Client: What surface does this nanobody cover on its target, an acetyltransferase from Geodermatophilaceae?

Consultant: A stretch of beta strands with adjoining loops and a bit of helix, mixing charged and nonpolar side chains. The structures and binding outcomes here are all computer predictions, not measurements.

Client: The target sequence: MEITVVDVPERGRFEIRDGERVVGLASYHVHEGVMTLPHTEIDPTMGGRGLGTQLVATVLTAARERGLHVLPYCSFIRKYLVDHPEQLDLVADADRPTFGLAPAHS

The starting binder, numbered sequentially rather than by an antibody scheme: QVQLVESGGGLVQAGGSLRLSCAVSGRTSSVGSVGWFRQAPGKEREFVAGILFRLELTYVADSAKGRFTISRDNAKNSVYLQMDSLKPEDTALYYCAAGERDTLSGWLKEDFYNYWGQGTQVTVSS

In silico complex, binder last:
Amino acid sequence: MEITVVDVPERGRFEIRDGERVVGLASYHVHEGVMTLPHTEIDPTMGGRGLGTQLVATVLTAARERGLHVLPYCSFIRKYLVDHPEQLDLVADADRPTFGLAPAHS
Amino acid sequence: QVQLVESGGGLVQAGGSLRLSCAVSGRTSSVGSVGWFRQAPGKEREFVAGILFRLELTYVADSAKGRFTISRDNAKNSVYLQMDSLKPEDTALYYCAAGERDTLSGWLKEDFYNYWGQGTQVTVSS
Repeated sequence: MEITVVDVPERGRFEIRDGERVVGLASYHVHEGVMTLPHTEIDPTMGGRGLGTQLVATVLTAARERGLHVLPYCSFIRKYLVDHPEQLDLVADADRPTFGLAPAHS
Repeated sequence: QVQLVESGGGLVQAGGSLRLSCAVSGRTSSVGSVGWFRQAPGKEREFVAGILFRLELTYVADSAKGRFTISRDNAKNSVYLQMDSLKPEDTALYYCAAGERDTLSGWLKEDFYNYWGQGTQVTVSS
């Protein structure tokens, strides 16, 4: 098993691959400093191997390195953010209530 | 109901090329994927290549990687398997199959696909 995560900007998504086989993806759209994340899919036969977590972690790292805030419309990414609150600064304070995420203040 | 007709099989010398066609008819709007499978004598049927329509993904099995290419002509409701650098071990009955789903879940497996063609024979001589 040779797992890689590859940004494929011509298709507007990150892909997680086993060798050359795409086994998961996270679609995105970037506009005016914001990465919108509407859809994430993992082949469920590959479940239990942390592939979804690896994919999302890579996507969020890329957003941070590019200086982007994220809009996590995908429920899988929101669940990841709940489990990794140190990453919540990627979601603008004003957007957090829309996604049910913990507020930044107090 | 969806019907599939394969064509383009035949006898070819090793190193040669063939292009298989899968013509899809009937309720074509319900088709989200096409896969090519093959079965050599005495072997189980195996996945060769597939295409997911909305996800715009293709995949070619390792045994054919770099030699086979799958493509779609939406206007003609057809999917093609271009087979280059053919080897005697590529000799098999080739089937196209159509699925209603367009998802990564199980798309390399036979039970993903709802409709099957009758098959076209490819024979590669040494």

The first step is L55E in CDR2, where Leu55 makes a backbone hydrogen bond to the target's Arg13. Weaker or stronger?

Consultant: Weaker, by prediction, with no reliable pose. Glutamate could make the same backbone bond, so the side chain probably matters, and this spot may prefer a nonpolar one. The start remains the working design.

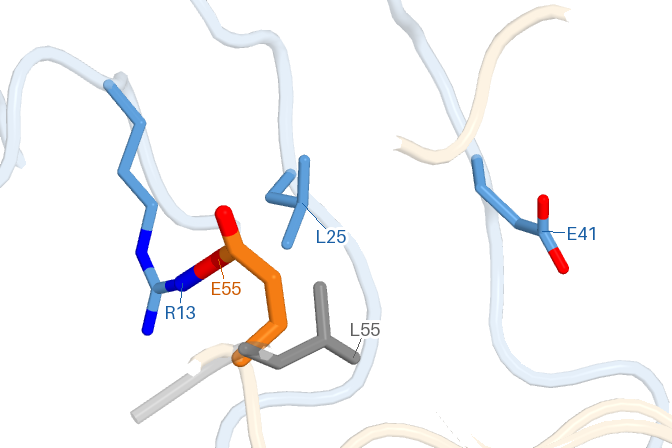
L55E near the target's Arg13, Leu25 and Glu41, with the old side chain gray, the new one orange and target residues blue. The close-ups each come from a single predicted structure, whose polar contacts are dashed; a bond that most other predictions lack is treated as absent in the text.

Client: Leu57 rests on the target's Val22. In CDR3, Thr103 hydrogen-bonds to its Glu41, and Gly106 has no lasting contact. What does L57Y/T103K/G106D do to binding?

Consultant: Predicted binding becomes weaker, and the placement is uncertain. Losing threonine's hydroxyl may hurt, but three simultaneous swaps obscure the cause.

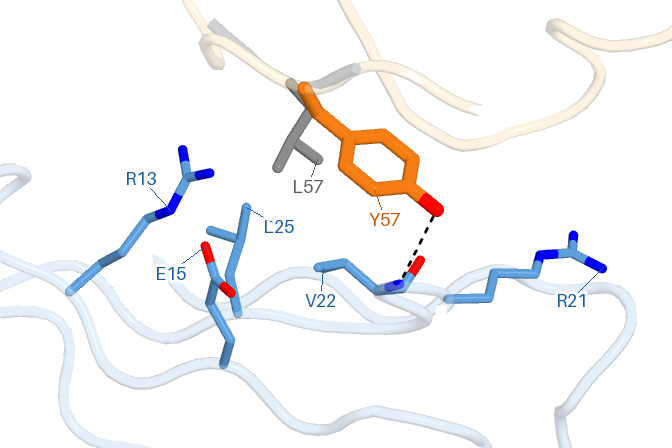
L57Y beside the target's Arg13, Glu15 and Val22.

Client: Tyr59 in CDR2 lies against the target's Arg21. Would Y59H be a step backward?

Consultant: No, the prediction is more like standing still. His59 also lies against Arg21, so a smaller flat ring seems to suffice. The working design keeps tyrosine.

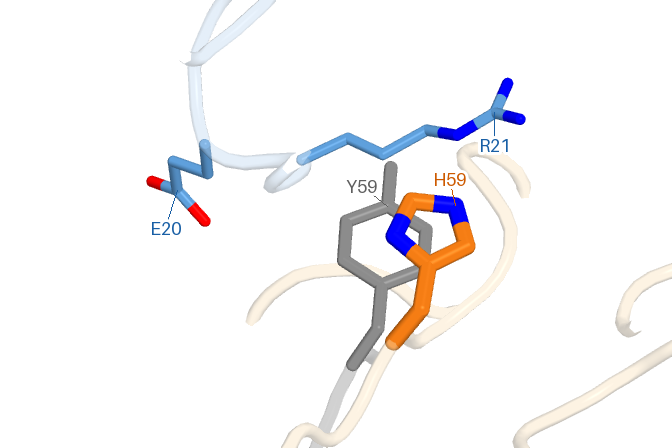
Y59H with the target's Glu20 and Arg21.

Client: Glu56 forms a salt bridge and a backbone hydrogen bond with the target's Arg11. Does E56T affect binding?

Consultant: It seems to: modelled binding weakens and no dependable pose emerges. Threonine is short and neutral, so losing the charge pair is the likely cost.

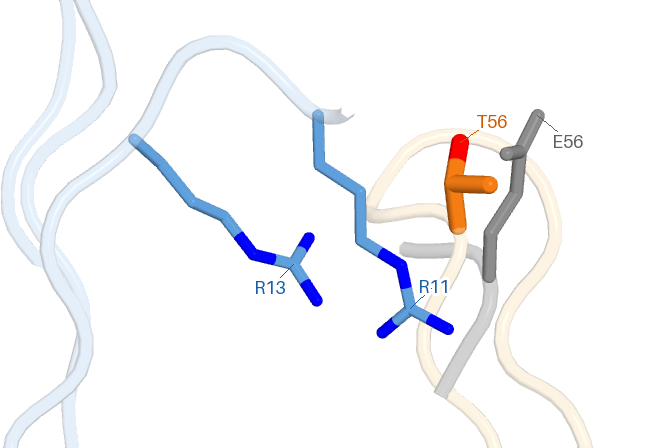
E56T with the target's Arg11 and Arg13.

Client: E56P/L104N/L108G changes that glutamate too. Leu104 touches the target's Gly24, Glu41 and Asp43, with a backbone bond to Glu41, and Leu108 touches its Arg21. Does this variant bind less well than the working design?

Consultant: Yes, less well in the prediction, with no clear pose. Removing the acid could suffice, as in the previous step, though two greasy side chains go too.

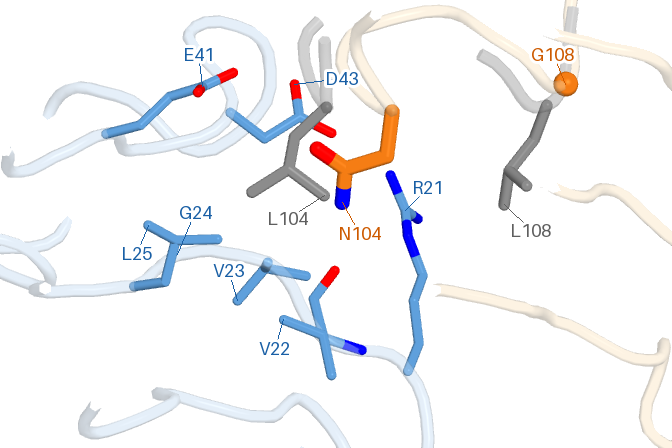
L104N/L108G laid onto the earlier design's pose, near the target's Arg21, Gly24, Glu41 and Asp43.

Client: L55K/L57T/L108F replaces the leucines that meet the target's Arg13, Val22 and Arg21, respectively. Weaker or stronger?

Consultant: Predicted weaker, and its position is unresolved. Lysine may be repelled by Arg13, and threonine offers Val22 less nonpolar surface, but neither is tested alone.

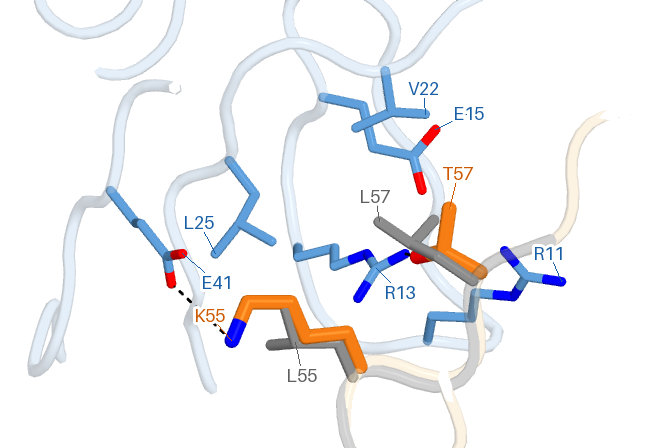
L55K/L57T near the target's Arg13, Val22 and Leu25.

Client: What follows from L57I/Y59W/L108F, changing the leucine on the target's Val22 and both residues on its Arg21?

Consultant: Computed binding becomes weaker, without a trustworthy pose. Two enlarged side chains might crowd Arg21, though I can't single out a swap.

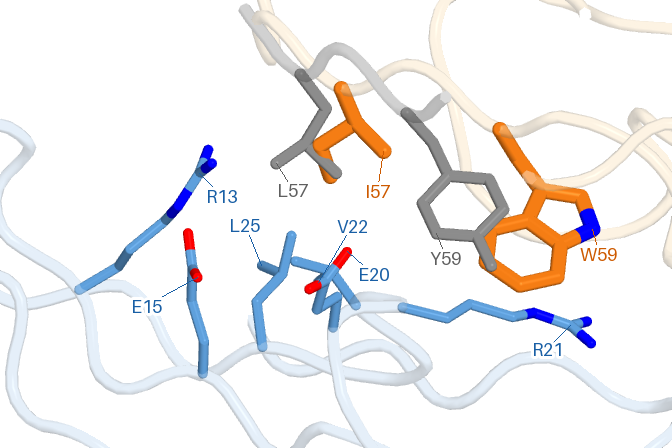
L57I/Y59W with the target's Arg13, Arg21 and Val22.

Client: Would Y59H/L104K be a setback? It alters the ring on the target's Arg21 and the leucine against its Gly24, Glu41 and Asp43.

Consultant: Yes, predicted binding worsens and the pose is in doubt. Y59H alone is about neutral, which points to Lys104. Despite the nearby acids, that position apparently wants nonpolar packing more than positive charge.

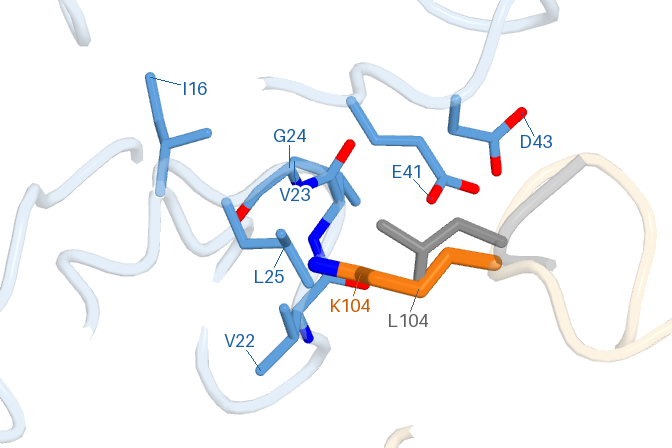
L104K laid onto the earlier design's pose, near the target's Gly24, Glu41 and Asp43.

Client: Tell me whether Y59L, again replacing the tyrosine on the target's Arg21, affects binding.

Consultant: It seems to: expected binding weakens, with no settled pose. Tyrosine and histidine can both lay a flat, partly polar ring against arginine, which branched leucine may be unable to mimic.

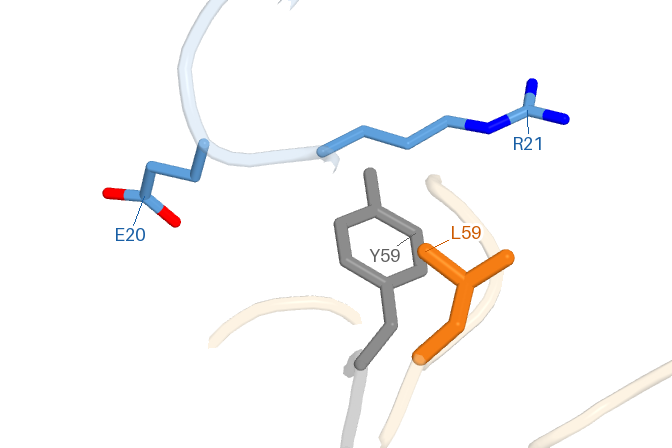
Y59L beside the target's Glu20 and Arg21.

Client: Y59E/G106R changes that same tyrosine and the glycine without a regular partner. Does it bind less well?

Consultant: Yes, by prediction, and it finds no convincing placement. Glutamate could pair with the target's Arg21, but it lacks a ring and would lie near its Glu20. The binder's Arg106 may also contribute.

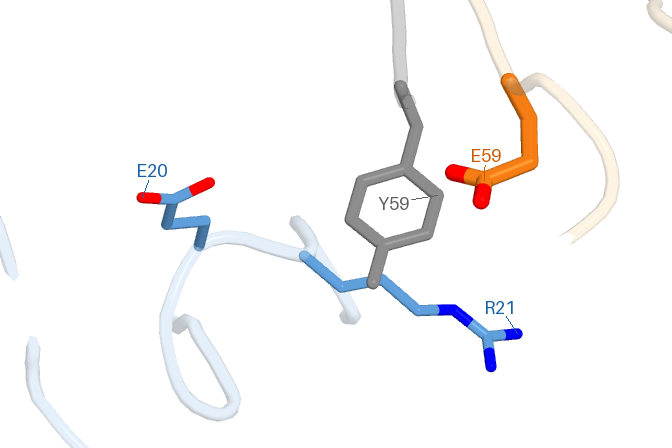
Y59E near the target's Glu20 and Arg21.

Client: Y59F/L104G/S105R alters the ring on the target's Arg21, the leucine at its Gly24, Glu41 and Asp43, and the serine touching its Pro44. Weaker or stronger?

Consultant: Weaker in the model, with the pose undetermined. Glycine strips away the side chain at 104, a plausible cause, so this says little about the other swaps. The working design is still the start.

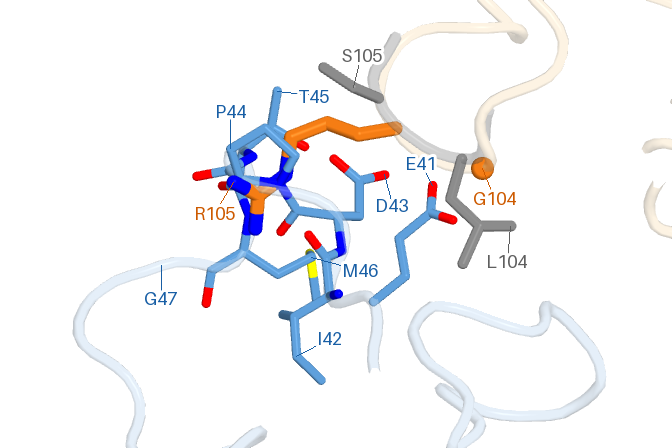
L104G/S105R laid onto the earlier design's pose, near the target's Glu41, Asp43 and Pro44.

Client: What consequence does L104I/S105K have, at the same leucine by the target's Gly24, Glu41 and Asp43 and the serine on its Pro44?

Consultant: Predicted binding becomes stronger, and this is the new working design. Ile104 keeps leucine's contacts and adds the target's Val23 and Ile42, while Lys105 touches both Glu41 and Pro44. The binder's Glu56 trades its backbone bond to Arg11 for packing against it. Isoleucine may fit more snugly, and lysine may suit the acidic surroundings, but their shares can't be separated.

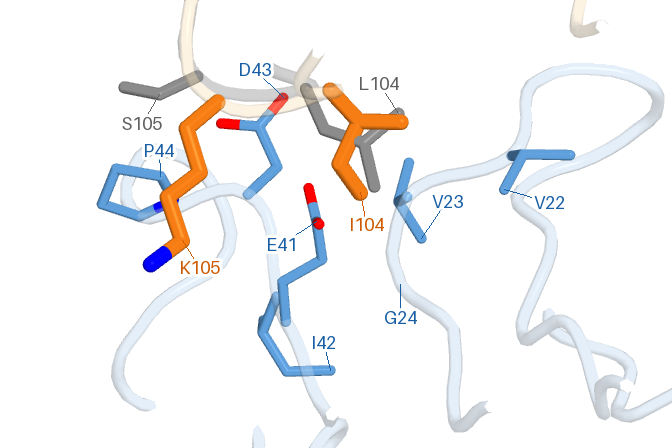
L104I/S105K with the target's Val23, Glu41, Ile42 and Pro44.

Client: Thr103 bonds to the target's Glu41, Ile104 nestles between its Val23 and Asp43, and Leu108 meets its Arg21. Would T103H/I104A/L108V be a step backward?

Consultant: Yes, predicted binding worsens sharply, leaving no credible pose. Shrinking two nonpolar side chains while replacing a hydroxyl with a ring probably undermines CDR3's fit. We keep the previous design.

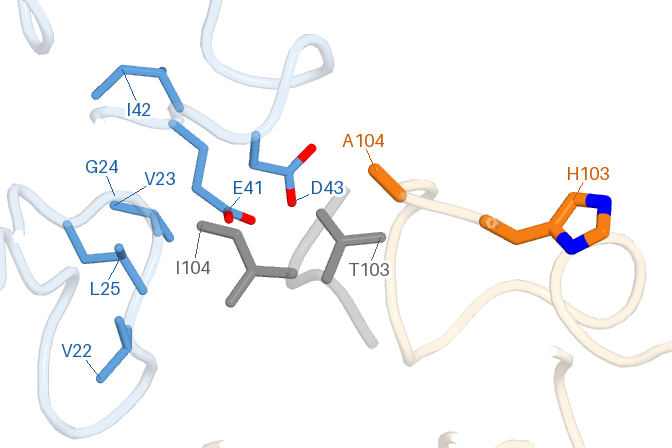
T103H/I104A laid onto the earlier design's pose, near the target's Val23, Glu41 and Ile42.

Client: Leu57 still rests on the target's Val22. Does L57I alone affect binding?

Consultant: It seems to: modelled binding improves, so we carry it forward. Ile57 touches the target's Arg13 as well as Val22, perhaps because it branches closer to the backbone. The gain comes despite framework Lys65 losing its salt bridge to the target's Glu20, and Ile104 losing Gly24. The earlier loss with L57I/Y59W/L108F may therefore lie with the aromatic swaps, though the background differs.

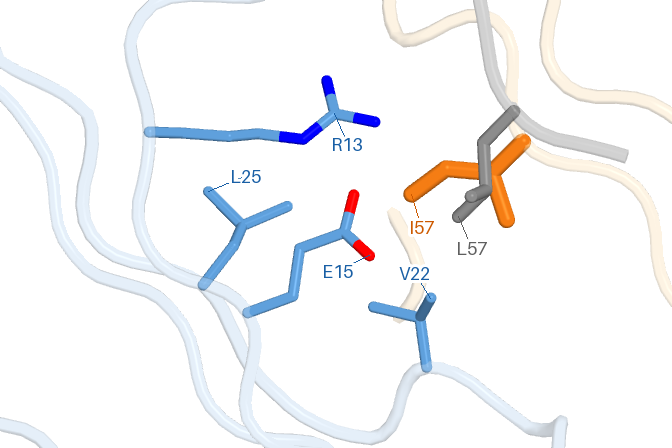
L57I with the target's Arg13, Glu15, Val22 and Leu25.

Client: Leu55 now touches the target's Leu25 besides bonding to its Arg13. Thr103 bonds to its Glu41, and Gly106 only grazes its Asp43 and Pro44. Does L55W/T103S/G106S bind less well than the working design?

Consultant: No, it is predicted to bind better and becomes the working design. Trp55 keeps the backbone bond and spreads over the target's Arg13, Leu25, Ser27 and His39. Ser103 retains the Glu41 bond, Ser106 adds a backbone bond to Asp43, and the binder's Lys65 regains its salt bridge. The broad indole plausibly covers strand surface that leucine leaves open, but the credit belongs to all three together.

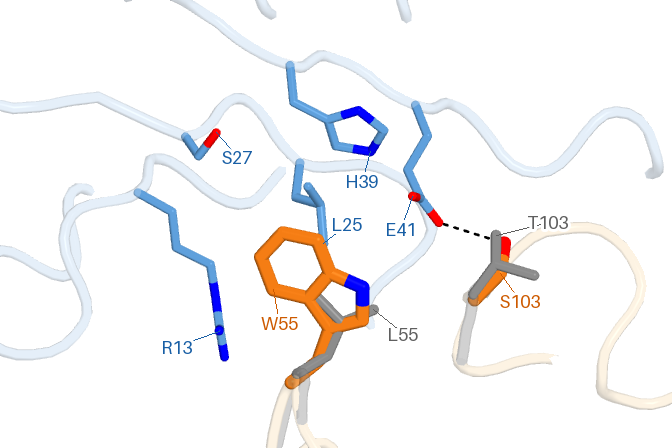
L55W/T103S with the target's Arg13, Leu25, Ser27, His39 and Glu41.

Client: Ile57 contacts the target's Arg13 and Val22, and Ser103 bonds to its Glu41. With I57L/S103Y, weaker or stronger?

Consultant: Far weaker by prediction, with no firm pose, so both swaps are dropped. Leucine undoes an earlier gain, and tyrosine may be too bulky for a spot that accepts serine or threonine.

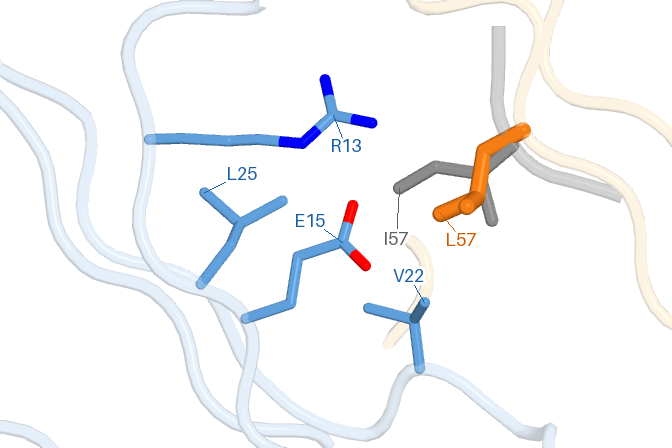
I57L laid onto the earlier design's pose, near the target's Arg13 and Val22.

Client: Which design is best overall?

Consultant: The one carrying L55W/L57I/T103S/L104I/S105K/G106S. It has a confidently modelled interface and is predicted to bind far better than the start.

Its sequence: QVQLVESGGGLVQAGGSLRLSCAVSGRTSSVGSVGWFRQAPGKEREFVAGILFRWEITYVADSAKGRFTISRDNAKNSVYLQMDSLKPEDTALYYCAAGERDSIKSWLKEDFYNYWGQGTQVTVSS

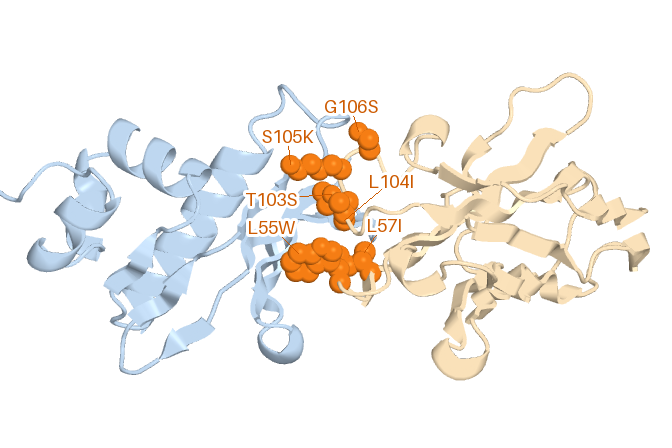
The whole final complex, with the target pale blue, the binder pale orange and side chains that differ from the start as orange spheres.

Client: So what does this target want from a binder?

Consultant: In CDR2, the predictions favor a broad nonpolar side chain at 55 over the target's strands, an acid at 56 for its Arg11, isoleucine at 57 against its Arg13 and Val22, and tyrosine or histidine at 59 on its Arg21. Framework Lys65 pairs with the target's Glu20.

In CDR3, they favor a small hydroxyl residue at 103 and a branched nonpolar one at 104, both bonding to the target's Glu41. Lys105, Ser106 and Lys109 follow the target's loop from Asp43 to Thr45, while Leu108 flanks its Arg21.

They disfavor a charge at 55, losing the acid at 56, leucine at 59 and lysine at 104. Bulk at 103, a tiny side chain at 104 and replacements for Leu108 also look risky, though that evidence comes only from combined swaps.